# Shaping a minibinder against an acyl-CoA dehydrogenase

Our target was an acyl-CoA dehydrogenase from an Acidimicrobiales bacterium, possibly just one domain of it: MSEHDMHLHRDLRMQTRDFAERISGPMVAKAAVVDGLLDLRNLGRGRDLGLELTVDEMLEEMPAGRQISSEWWMNCLNTVADHANFLAAGYPAAIPALAS

Our starting design was this 85-residue minibinder: MDVEKLKEEVKGKIPEEKKEILDEVVRKIKEGFSDDPDELKKLVEKGKIILRATRGVKSPEGKQFRFFLAEIIAKLKRLIKELEQ

Predicted structure:
Amino acid sequence: MSEHDMHLHRDLRMQTRDFAERISGPMVAKAAVVDGLLDLRNLGRGRDLGLELTVDEMLEEMPAGRQISSEWWMNCLNTVADHANFLAAGYPAAIPALAS
Amino acid sequence: MDVEKLKEEVKGKIPEEKKEILDEVVRKIKEGFSDDPDELKKLVEKGKIILRATRGVKSPEGKQFRFFLAEIIAKLKRLIKELEQ
């Protein structure tokens, strides 16, 4: 992990905590969830490929409808927080170069 | 990191019909990747199947495997783009 990326885990934990604290009922507007996911992906852009992939998968698998269950959104936030914890622990981001 | 240990942790927590896909994905990661974009695309899709199948896993080893797999899939997608230019 480069020196520039040493703060990504902190940024992700702070942002996910902020989003989680705004959840106030069993449903959230889908538009707000999309905006939140895009913010998280932007934090990782150019810094961590796995995070960008993880968020893109969430966007592709988003439930239909104008509202998303708060549980679904919270699971997304917990997943990003877990990713941040692995980055903070210094876990290798990926297998180098992949033989090719 | 002991990829075989992490694989066995998640293998016990996914549907039986997906266990062979998991074994294949891990095997191909360990053997090295094809330089054929079509074969890499198949591996990306299989990797995504496993990532979705393991979404609810809460154990530290399972979460570590999911982190590893997401990073691999992302690099494969980049490699595919490079090979198709």
């Amino acid at each position: 992990m480069s020196e520039h990326d040493m703060h990504l885990h902190r940024d992700l934990r702070m942002q996910t905590r902020d989003f989680a604290e705004r959840i106030s009922g069993p449903m959230v507007a889908k538009a707000a969830v999309v905006d939140g996911l895009l913010d998280l992906r932007n934090l990782g852009r150019g810094r961590d490929l796995g995070l960008e992939l993880t968020v893109d998968e969430m966007l592709e698998e988003m439930p239909a409808g104008r509202q998303i269950s708060s549980e679904w959104w919270m699971n997304c936030l917990n997943t990003v927080a877990d990713h941040a914890n692995f980055l903070a622990a210094g876990y290798p981001a990926a297998i180098p170069a992949l033989a090719s | 990191m002991d990829v075989e240990k992490l694989k066995e942790e998640v293998k016990g927590k996914i549907p039986e019909e997906k266990k062979e896909i998991l074994d294949e994905v891990v095997r191909k990661i360990k053997e090295g990747f094809s330089d054929d974009p079509d074969e890499l695309k198949k591996l990306v899709e299989k990797g995504k199947i496993i990532l979705r199948a393991t979404r609810g896993v809460k154990s530290p080893e399972g979460k570590q495997f999911r982190f590893f797999l997401a990073e691999i899939i992302a690099k494969l997608k980049r490699l595919i783009k490079e090979l198709e230019q």

Let's first look at the site on the target. One helical stretch offered Leu49, Gly50, Leu53 and Thr54 alongside the acidic Asp56, Glu57 and Glu61, with Asp48 in a loop just before it. Another supplied Asp82, His83, Phe86 and Leu87, followed by a loop running from Tyr91 through Pro96. The binder laid its fourth helix against this surface, while Lys48 and Arg52 of its third helix, and Arg55 in the next loop, formed salt bridges to the target's glutamates.

Every structure and binding effect here was computed, and only experiments could confirm them. Each candidate was built on the best design so far, which we'll call the current lead, and compared with it.

## Candidate 1: V3L/A70F

We began with a pair of substitutions. The binder's Val3, in the first helix, had no lasting contact with the target. Its Ala70, in the fourth helix, just grazed the target's Gly50, Leu53 and Thr54.

The pair ranked higher and became the current lead. Leu3 stayed clear of the target, while Phe70 settled against its Leu53, Thr54 and Glu57. That glutamate also traded salt-bridge partners, from the binder's Lys48 and Arg52 to its Arg66. The larger nonpolar surface of the ring is a plausible explanation, although the two substitutions were not separated.

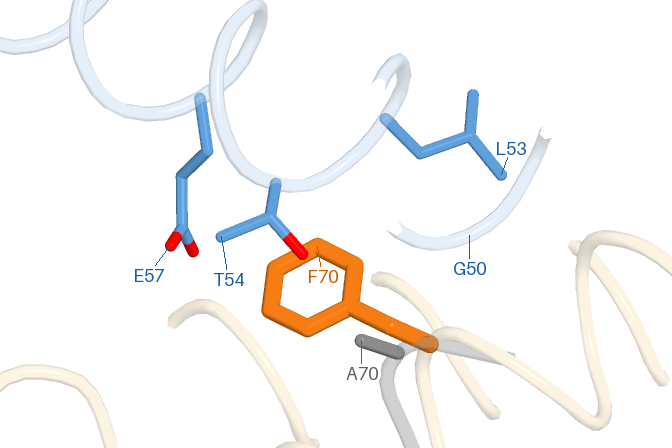
A70F beside target Gly50, Leu53, Thr54 and Glu57, with the old side chain in gray, the new one in orange and target residues in blue. The close-ups each come from a single predicted structure, whose polar contacts are dashed; a bond that most other predictions lack is treated as absent in the text.

## Candidate 2: K77R

Farther along the fourth helix, the binder's Lys77 brushed the target's Leu53. Arginine kept the positive charge but spread it over a broader, flatter group.

This candidate ranked lower, and the lead kept its lysine. No reliable bound arrangement emerged, so there were no contacts to explain why so conservative a change fared poorly.

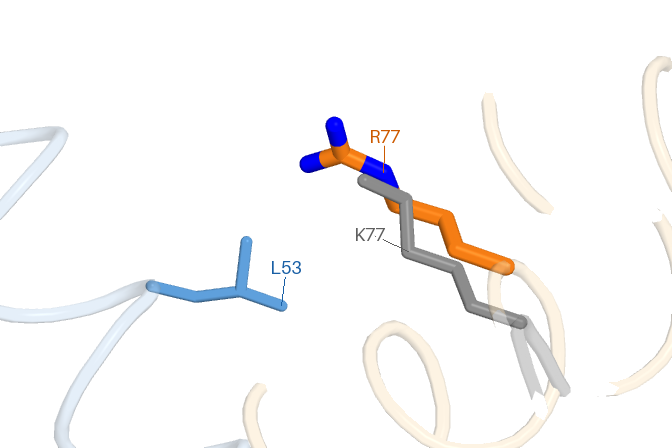
K77R near target Leu53.

## Candidate 3: Q64L

Near the other end of that helix, the binder's Gln64 rested against two aromatic target residues, Phe86 and Tyr91. Here it became leucine.

By the model, the result was more likely to bind, and it took over as the lead. Leu64 touched the same rings, which probably suited a hydrocarbon side chain better than a polar amide. Elsewhere, the binder's Lys48 and Arg52 regained their salt bridges to the target's Glu57 as Arg66 let go, and Arg52 also reached Glu60.

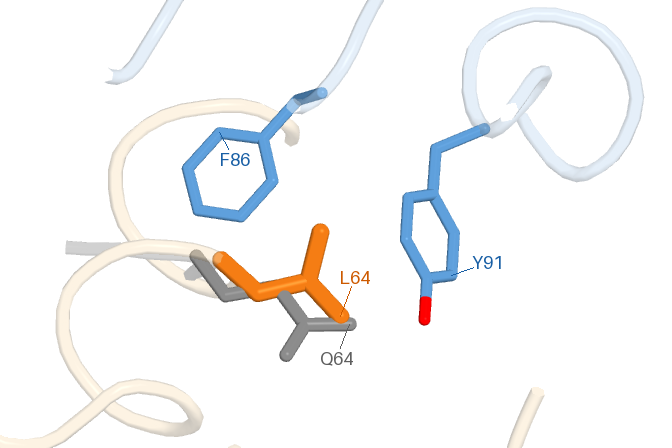
Q64L with target Phe86 and Tyr91.

## Candidate 4: A74R

The binder's Ala74, also in the fourth helix, sat against the target's Leu49 and Leu53. This substitution replaced its methyl group with a long, charged side chain.

The candidate ranked far lower and was dropped. The model could not place it on the target with confidence. Most likely, a snug spot against leucines had neither room for arginine nor a way to satisfy its charge.

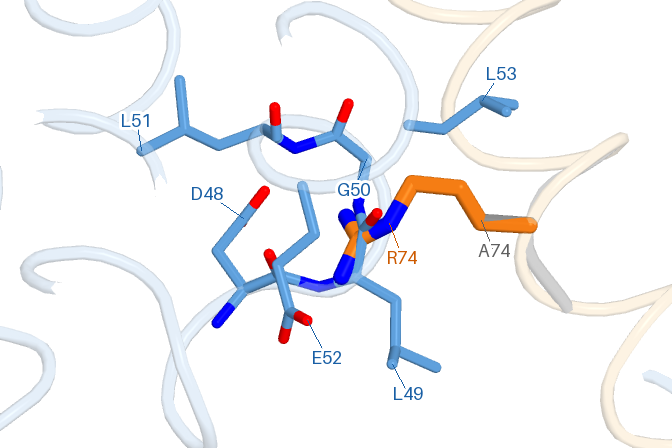
A74R laid onto the lead's pose, with target Asp48, Leu49, Gly50, Leu51, Glu52 and Leu53.

## Candidate 5: F67L

Now consider the binder's Phe67, in the fourth helix, nestled among the target's His83, Phe86, Leu87, Tyr91 and Pro92. Leucine kept the position hydrophobic while making it smaller and nonaromatic.

This was expected to hurt badly, so Phe67 stayed. No dependable complex was predicted. We can infer that hydrophobicity alone was not enough, and that the flat ring fitted these neighbors in a way leucine could not.

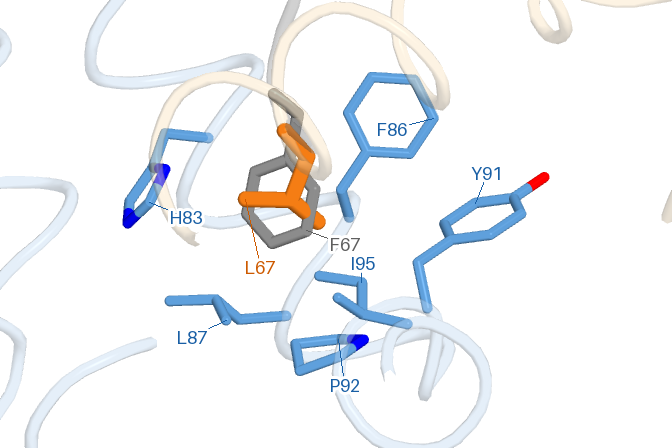
F67L among target His83, Phe86, Leu87, Tyr91, Pro92 and Ile95.

## Candidate 6: F67W

Next, the same phenylalanine, in the same pocket between the target's helix and loop, became tryptophan, a larger aromatic residue.

The model judged this candidate much less likely to bind, and the lead was unchanged. Again, its placement was uncertain. Taken with the leucine result, this suggested a pocket selective for size and shape, with tryptophan's fused rings probably too bulky.

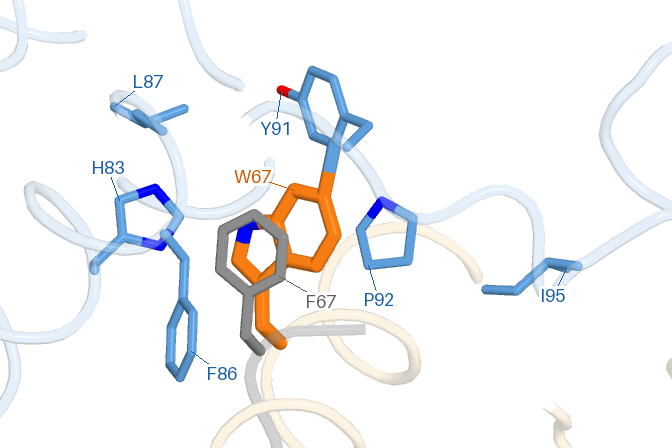
F67W among target His83, Phe86, Leu87, Tyr91, Pro92 and Ile95.

## Candidate 7: K48D/F67I/E71D

Three binder positions changed together. Lys48 had formed a salt bridge with the target's Glu57, and Phe67 had occupied its pocket. Glu71, in the fourth helix, had touched the target's Gly50 and Ile95 and hydrogen-bonded to His83, while lying near the like-charged Asp48.

The combination ranked far below the lead and was set aside, with no trustworthy pose to inspect. On the binder, Asp48 could have repelled the target's Glu57, Ile67 lacked the ring, and Asp71 kept the negative charge with a shorter reach. Any or all of these could have been responsible.

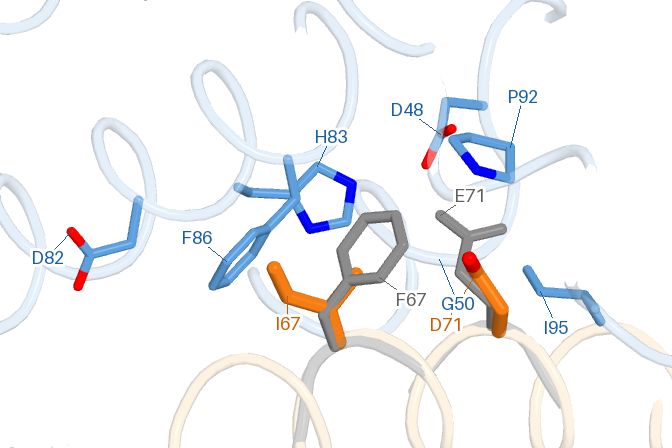
F67I/E71D laid onto the lead's pose, with target Asp48, Gly50, Asp82, His83, Phe86, Pro92 and Ile95.

## Candidate 8: I72V

The binder's Ile72, in the fourth helix, made only glancing contact with Ile95 and Pro96 in the target's loop. Valine shortened it by one carbon.

The trim was expected to hurt, and isoleucine was retained. Val72 skimmed the target's Ile95 and Leu98, but its neighbors lost packing: the binder's Phe68 with Ala94, and its Glu71 with Gly50 and Ile95. Perhaps isoleucine helped seat this stretch of helix against the loop.

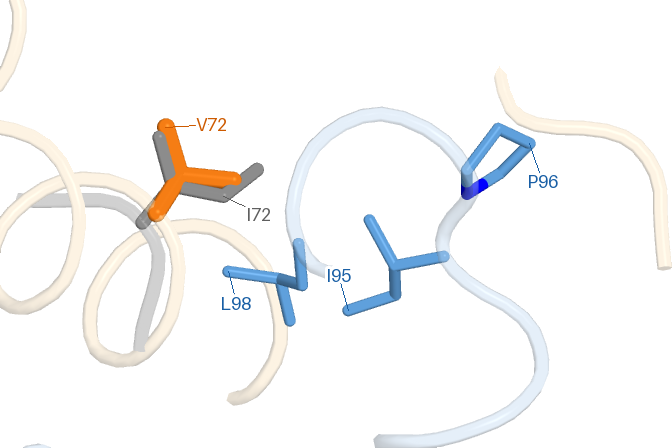
I72V near target Ile95, Pro96 and Leu98.

## Candidate 9: K77R

Here we returned to K77R, now in a lead carrying Leu64. As before, the binder's Lys77 had only lightly touched the target's Leu53.

This time the substitution ranked higher and was carried forward. Arg77 made similarly faint contact with Leu53. Elsewhere, the binder's Ile72 gained packing with the target's Ile95, and its Arg52 lost packing with Glu61. These shifts did not clearly explain the reversal, which may have reflected the changed background or variability in the prediction.

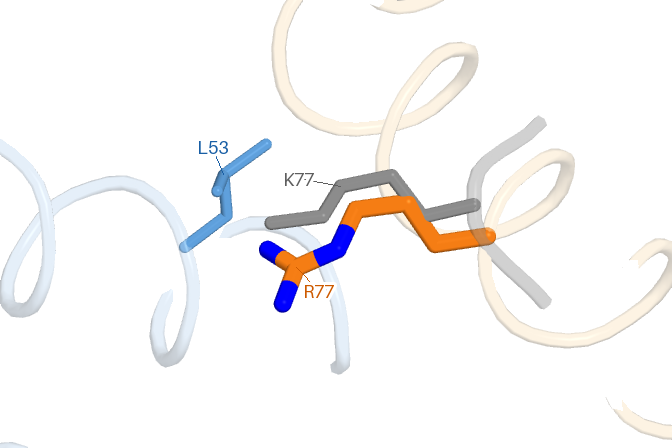
K77R in the Leu64 background, near target Leu53.

## Candidate 10: F67Q

The binder's Phe67 still lay among the target's His83, Phe86, Leu87, Tyr91 and Pro92. This candidate put a flexible, polar glutamine there.

It fell far down the ranking, and phenylalanine remained. The model found no convincing way to dock it. Glutamine presumably gave up the ring's close fit while bringing an amide into largely nonpolar surroundings.

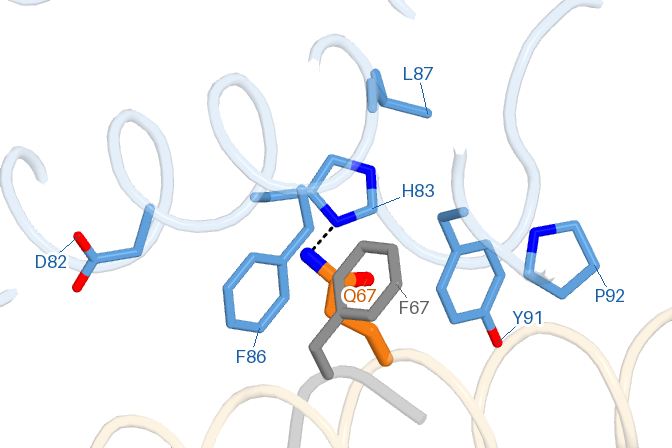
F67Q among target Asp82, His83, Phe86, Leu87, Tyr91 and Pro92.

## Candidate 11: F70Q

A turn along the helix, the binder's Phe70 covered the target's Leu53, Thr54 and Glu57. It too was exchanged for glutamine.

Binding became far less likely, by the model, and the lead stood. The complex could not be predicted with confidence. Since the starting design had docked with alanine here, the trouble may have been a polar group against the target's Leu53, more than the loss of bulk alone.

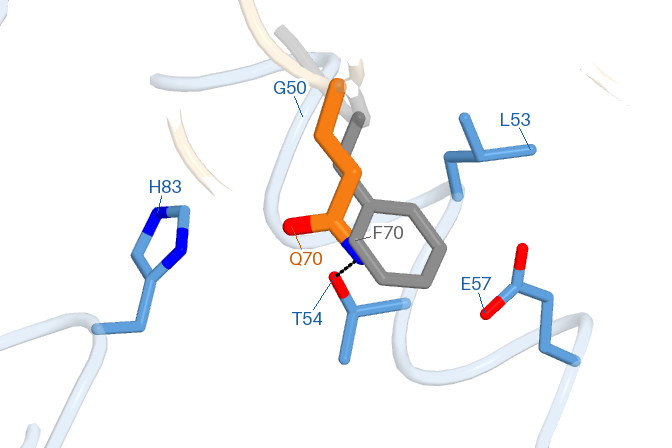
F70Q with target Gly50, Leu53, Thr54, Glu57 and His83.

## Candidate 12: G32L

Let's move to a binder loop, where Gly32 had no persistent contact with the target. It was replaced with leucine.

The change was expected to hurt severely and was not kept. No reliable pose emerged, and interface contacts offered no explanation. Glycine can adopt backbone angles that other residues resist, so leucine may have strained the binder's own fold.

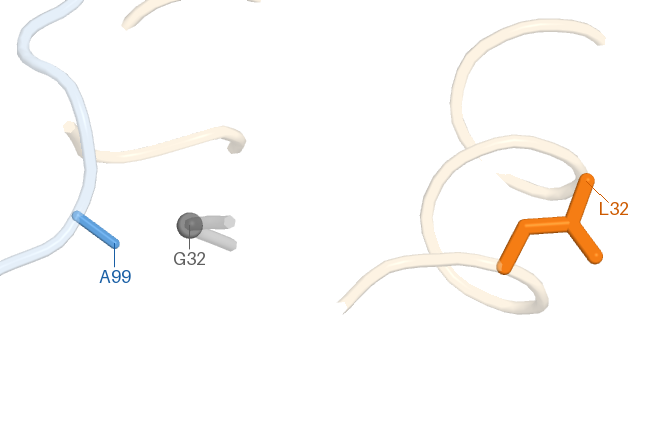
G32L laid onto the lead's pose, with target Ala99.

## Candidate 13: F70A/E71Q/L76I

These substitutions all fell in the binder's fourth helix. Phe70 had lain against the target's Leu53, Thr54 and Glu57. Glu71 had contacted Gly50, Ile95 and His83, with its charge close to the target's Asp48. Leu76 had made no regular contact.

Together they ranked higher, giving us a new lead. Ala70 once more just grazed Gly50, Leu53 and Thr54, and Ile76 stayed off the interface. Gln71 packed against Gly50 and hydrogen-bonded to its backbone and to the target's Asp48. The binder's Arg77 also gained a salt bridge with the target's Asp56.

Turning a likely repulsion into a hydrogen bond is an appealing explanation, but E71Q was never tested alone. We did learn that this background could do without a ring at position 70.

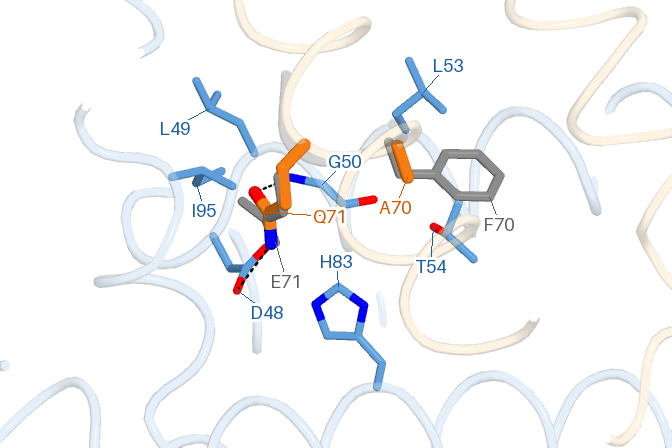
F70A/E71Q with target Asp48, Leu49, Gly50, Leu53, Thr54, His83 and Ile95.

## Candidate 14: F68H

The binder's Phe68, next door to Phe67, leaned on the target's Tyr91 and Ile95. Histidine offered a smaller, more polar ring.

The model rated this candidate more likely to bind, and it became the lead. His68 kept the contact with Tyr91 and gave up the one with Ile95. A polar ring may have suited the edge of the interface, though the contacts alone did not account for the gain.

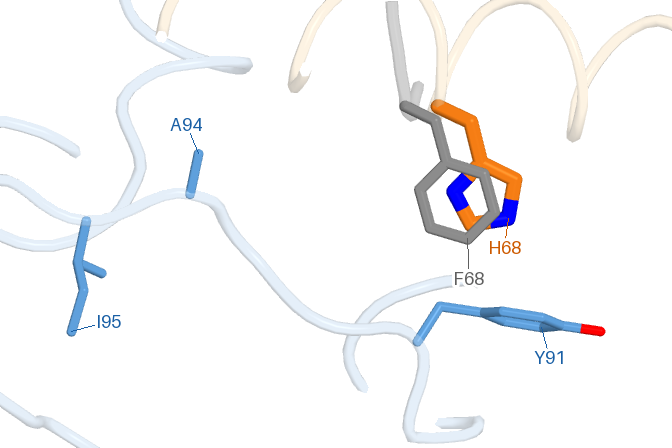
F68H near target Tyr91, Ala94 and Ile95.

## Candidate 15: L64A

The binder's Leu64 spanned the target's Phe86 and Tyr91. This substitution cut it back to alanine.

The candidate ranked lower, so leucine stayed. Ala64 still touched Phe86 but no longer reached Tyr91, and new packing from the binder's Ile29 and Ile72 onto the target's loop apparently did not compensate. Alongside glutamine, this suggested that the position benefited from both reach and nonpolar character.

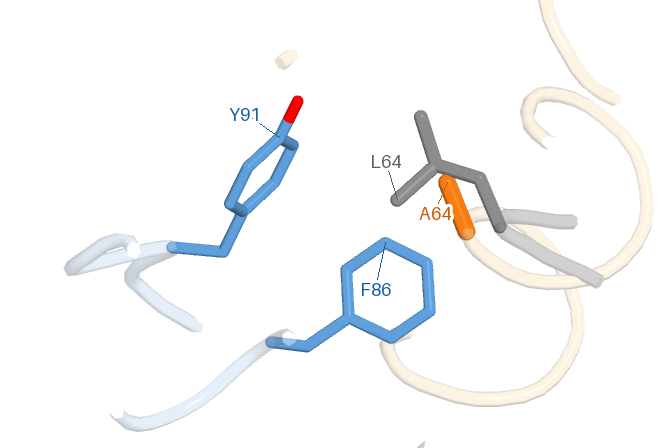
L64A with target Phe86 and Tyr91.

## Candidate 16: K48A/F67H

In this pair, the binder's Lys48 had packed against the target's Glu57 and formed a salt bridge with it. Phe67 had filled the pocket lined by His83, Phe86, Leu87, Tyr91 and Pro92.

The two substitutions together were expected to hurt greatly, and neither was adopted. The bound arrangement was again uncertain. A smaller, polar ring failing in that pocket would fit the earlier results at position 67, but the missing lysine could also have contributed.

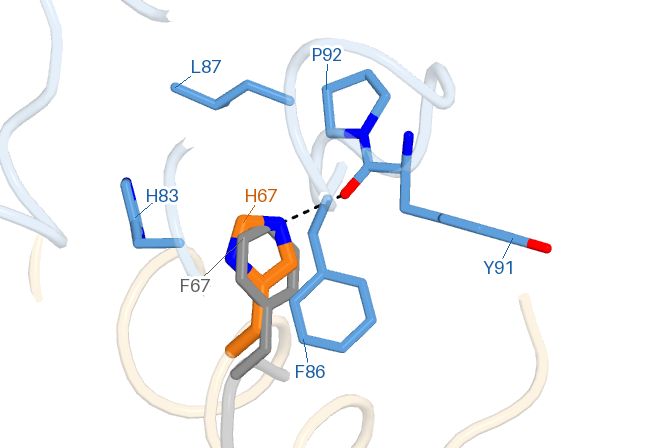
F67H among target His83, Phe86, Leu87, Tyr91 and Pro92.

## The final design

The best design overall was candidate 14: MDLEKLKEEVKGKIPEEKKEILDEVVRKIKEGFSDDPDELKKLVEKGKIILRATRGVKSPEGKLFRFHLAQIIAKIRRLIKELEQ

It carried V3L/Q64L/F68H/E71Q/L76I/K77R, with position 70 back at its original alanine. It ranked far higher than the starting design, and its interface was predicted with confidence.

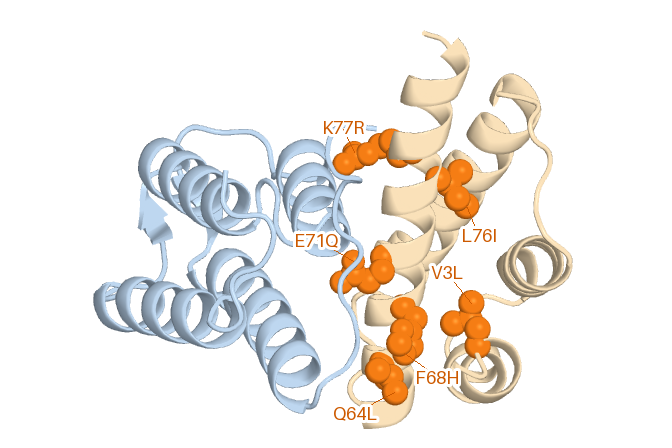
The final complex, with the target in pale blue, the binder in pale orange and side chains that differ from the start as orange spheres.

## What this target wants from a binder

Above all, the predictions favored phenylalanine at binder position 67, among the target's His83, Phe86, Leu87, Tyr91 and Pro92. Beside it, they favored leucine at 64 to span Phe86 and Tyr91, histidine at 68 against Tyr91, and isoleucine over valine at 72. Facing the target's Leu49 and Leu53, the best design kept nonpolar Ile73 and small Ala74, while position 70 accepted either alanine or phenylalanine.

Around that core, the favored pattern was a neutral hydrogen-bonding glutamine at 71, near the target's Asp48, and positive charges facing the other acids. The binder's Lys48, Arg52 and Arg55 met Glu57 and Glu61, Lys63 met Asp82, and Arg77 met Asp56. This part of the picture was less certain, since most of these residues were never tested individually and Arg77 gave mixed results.

The predictions argued against replacing the binder's Phe67, putting arginine at 74 or glutamine at 70, shortening Leu64 or Ile72, and swapping the loop's Gly32 for leucine.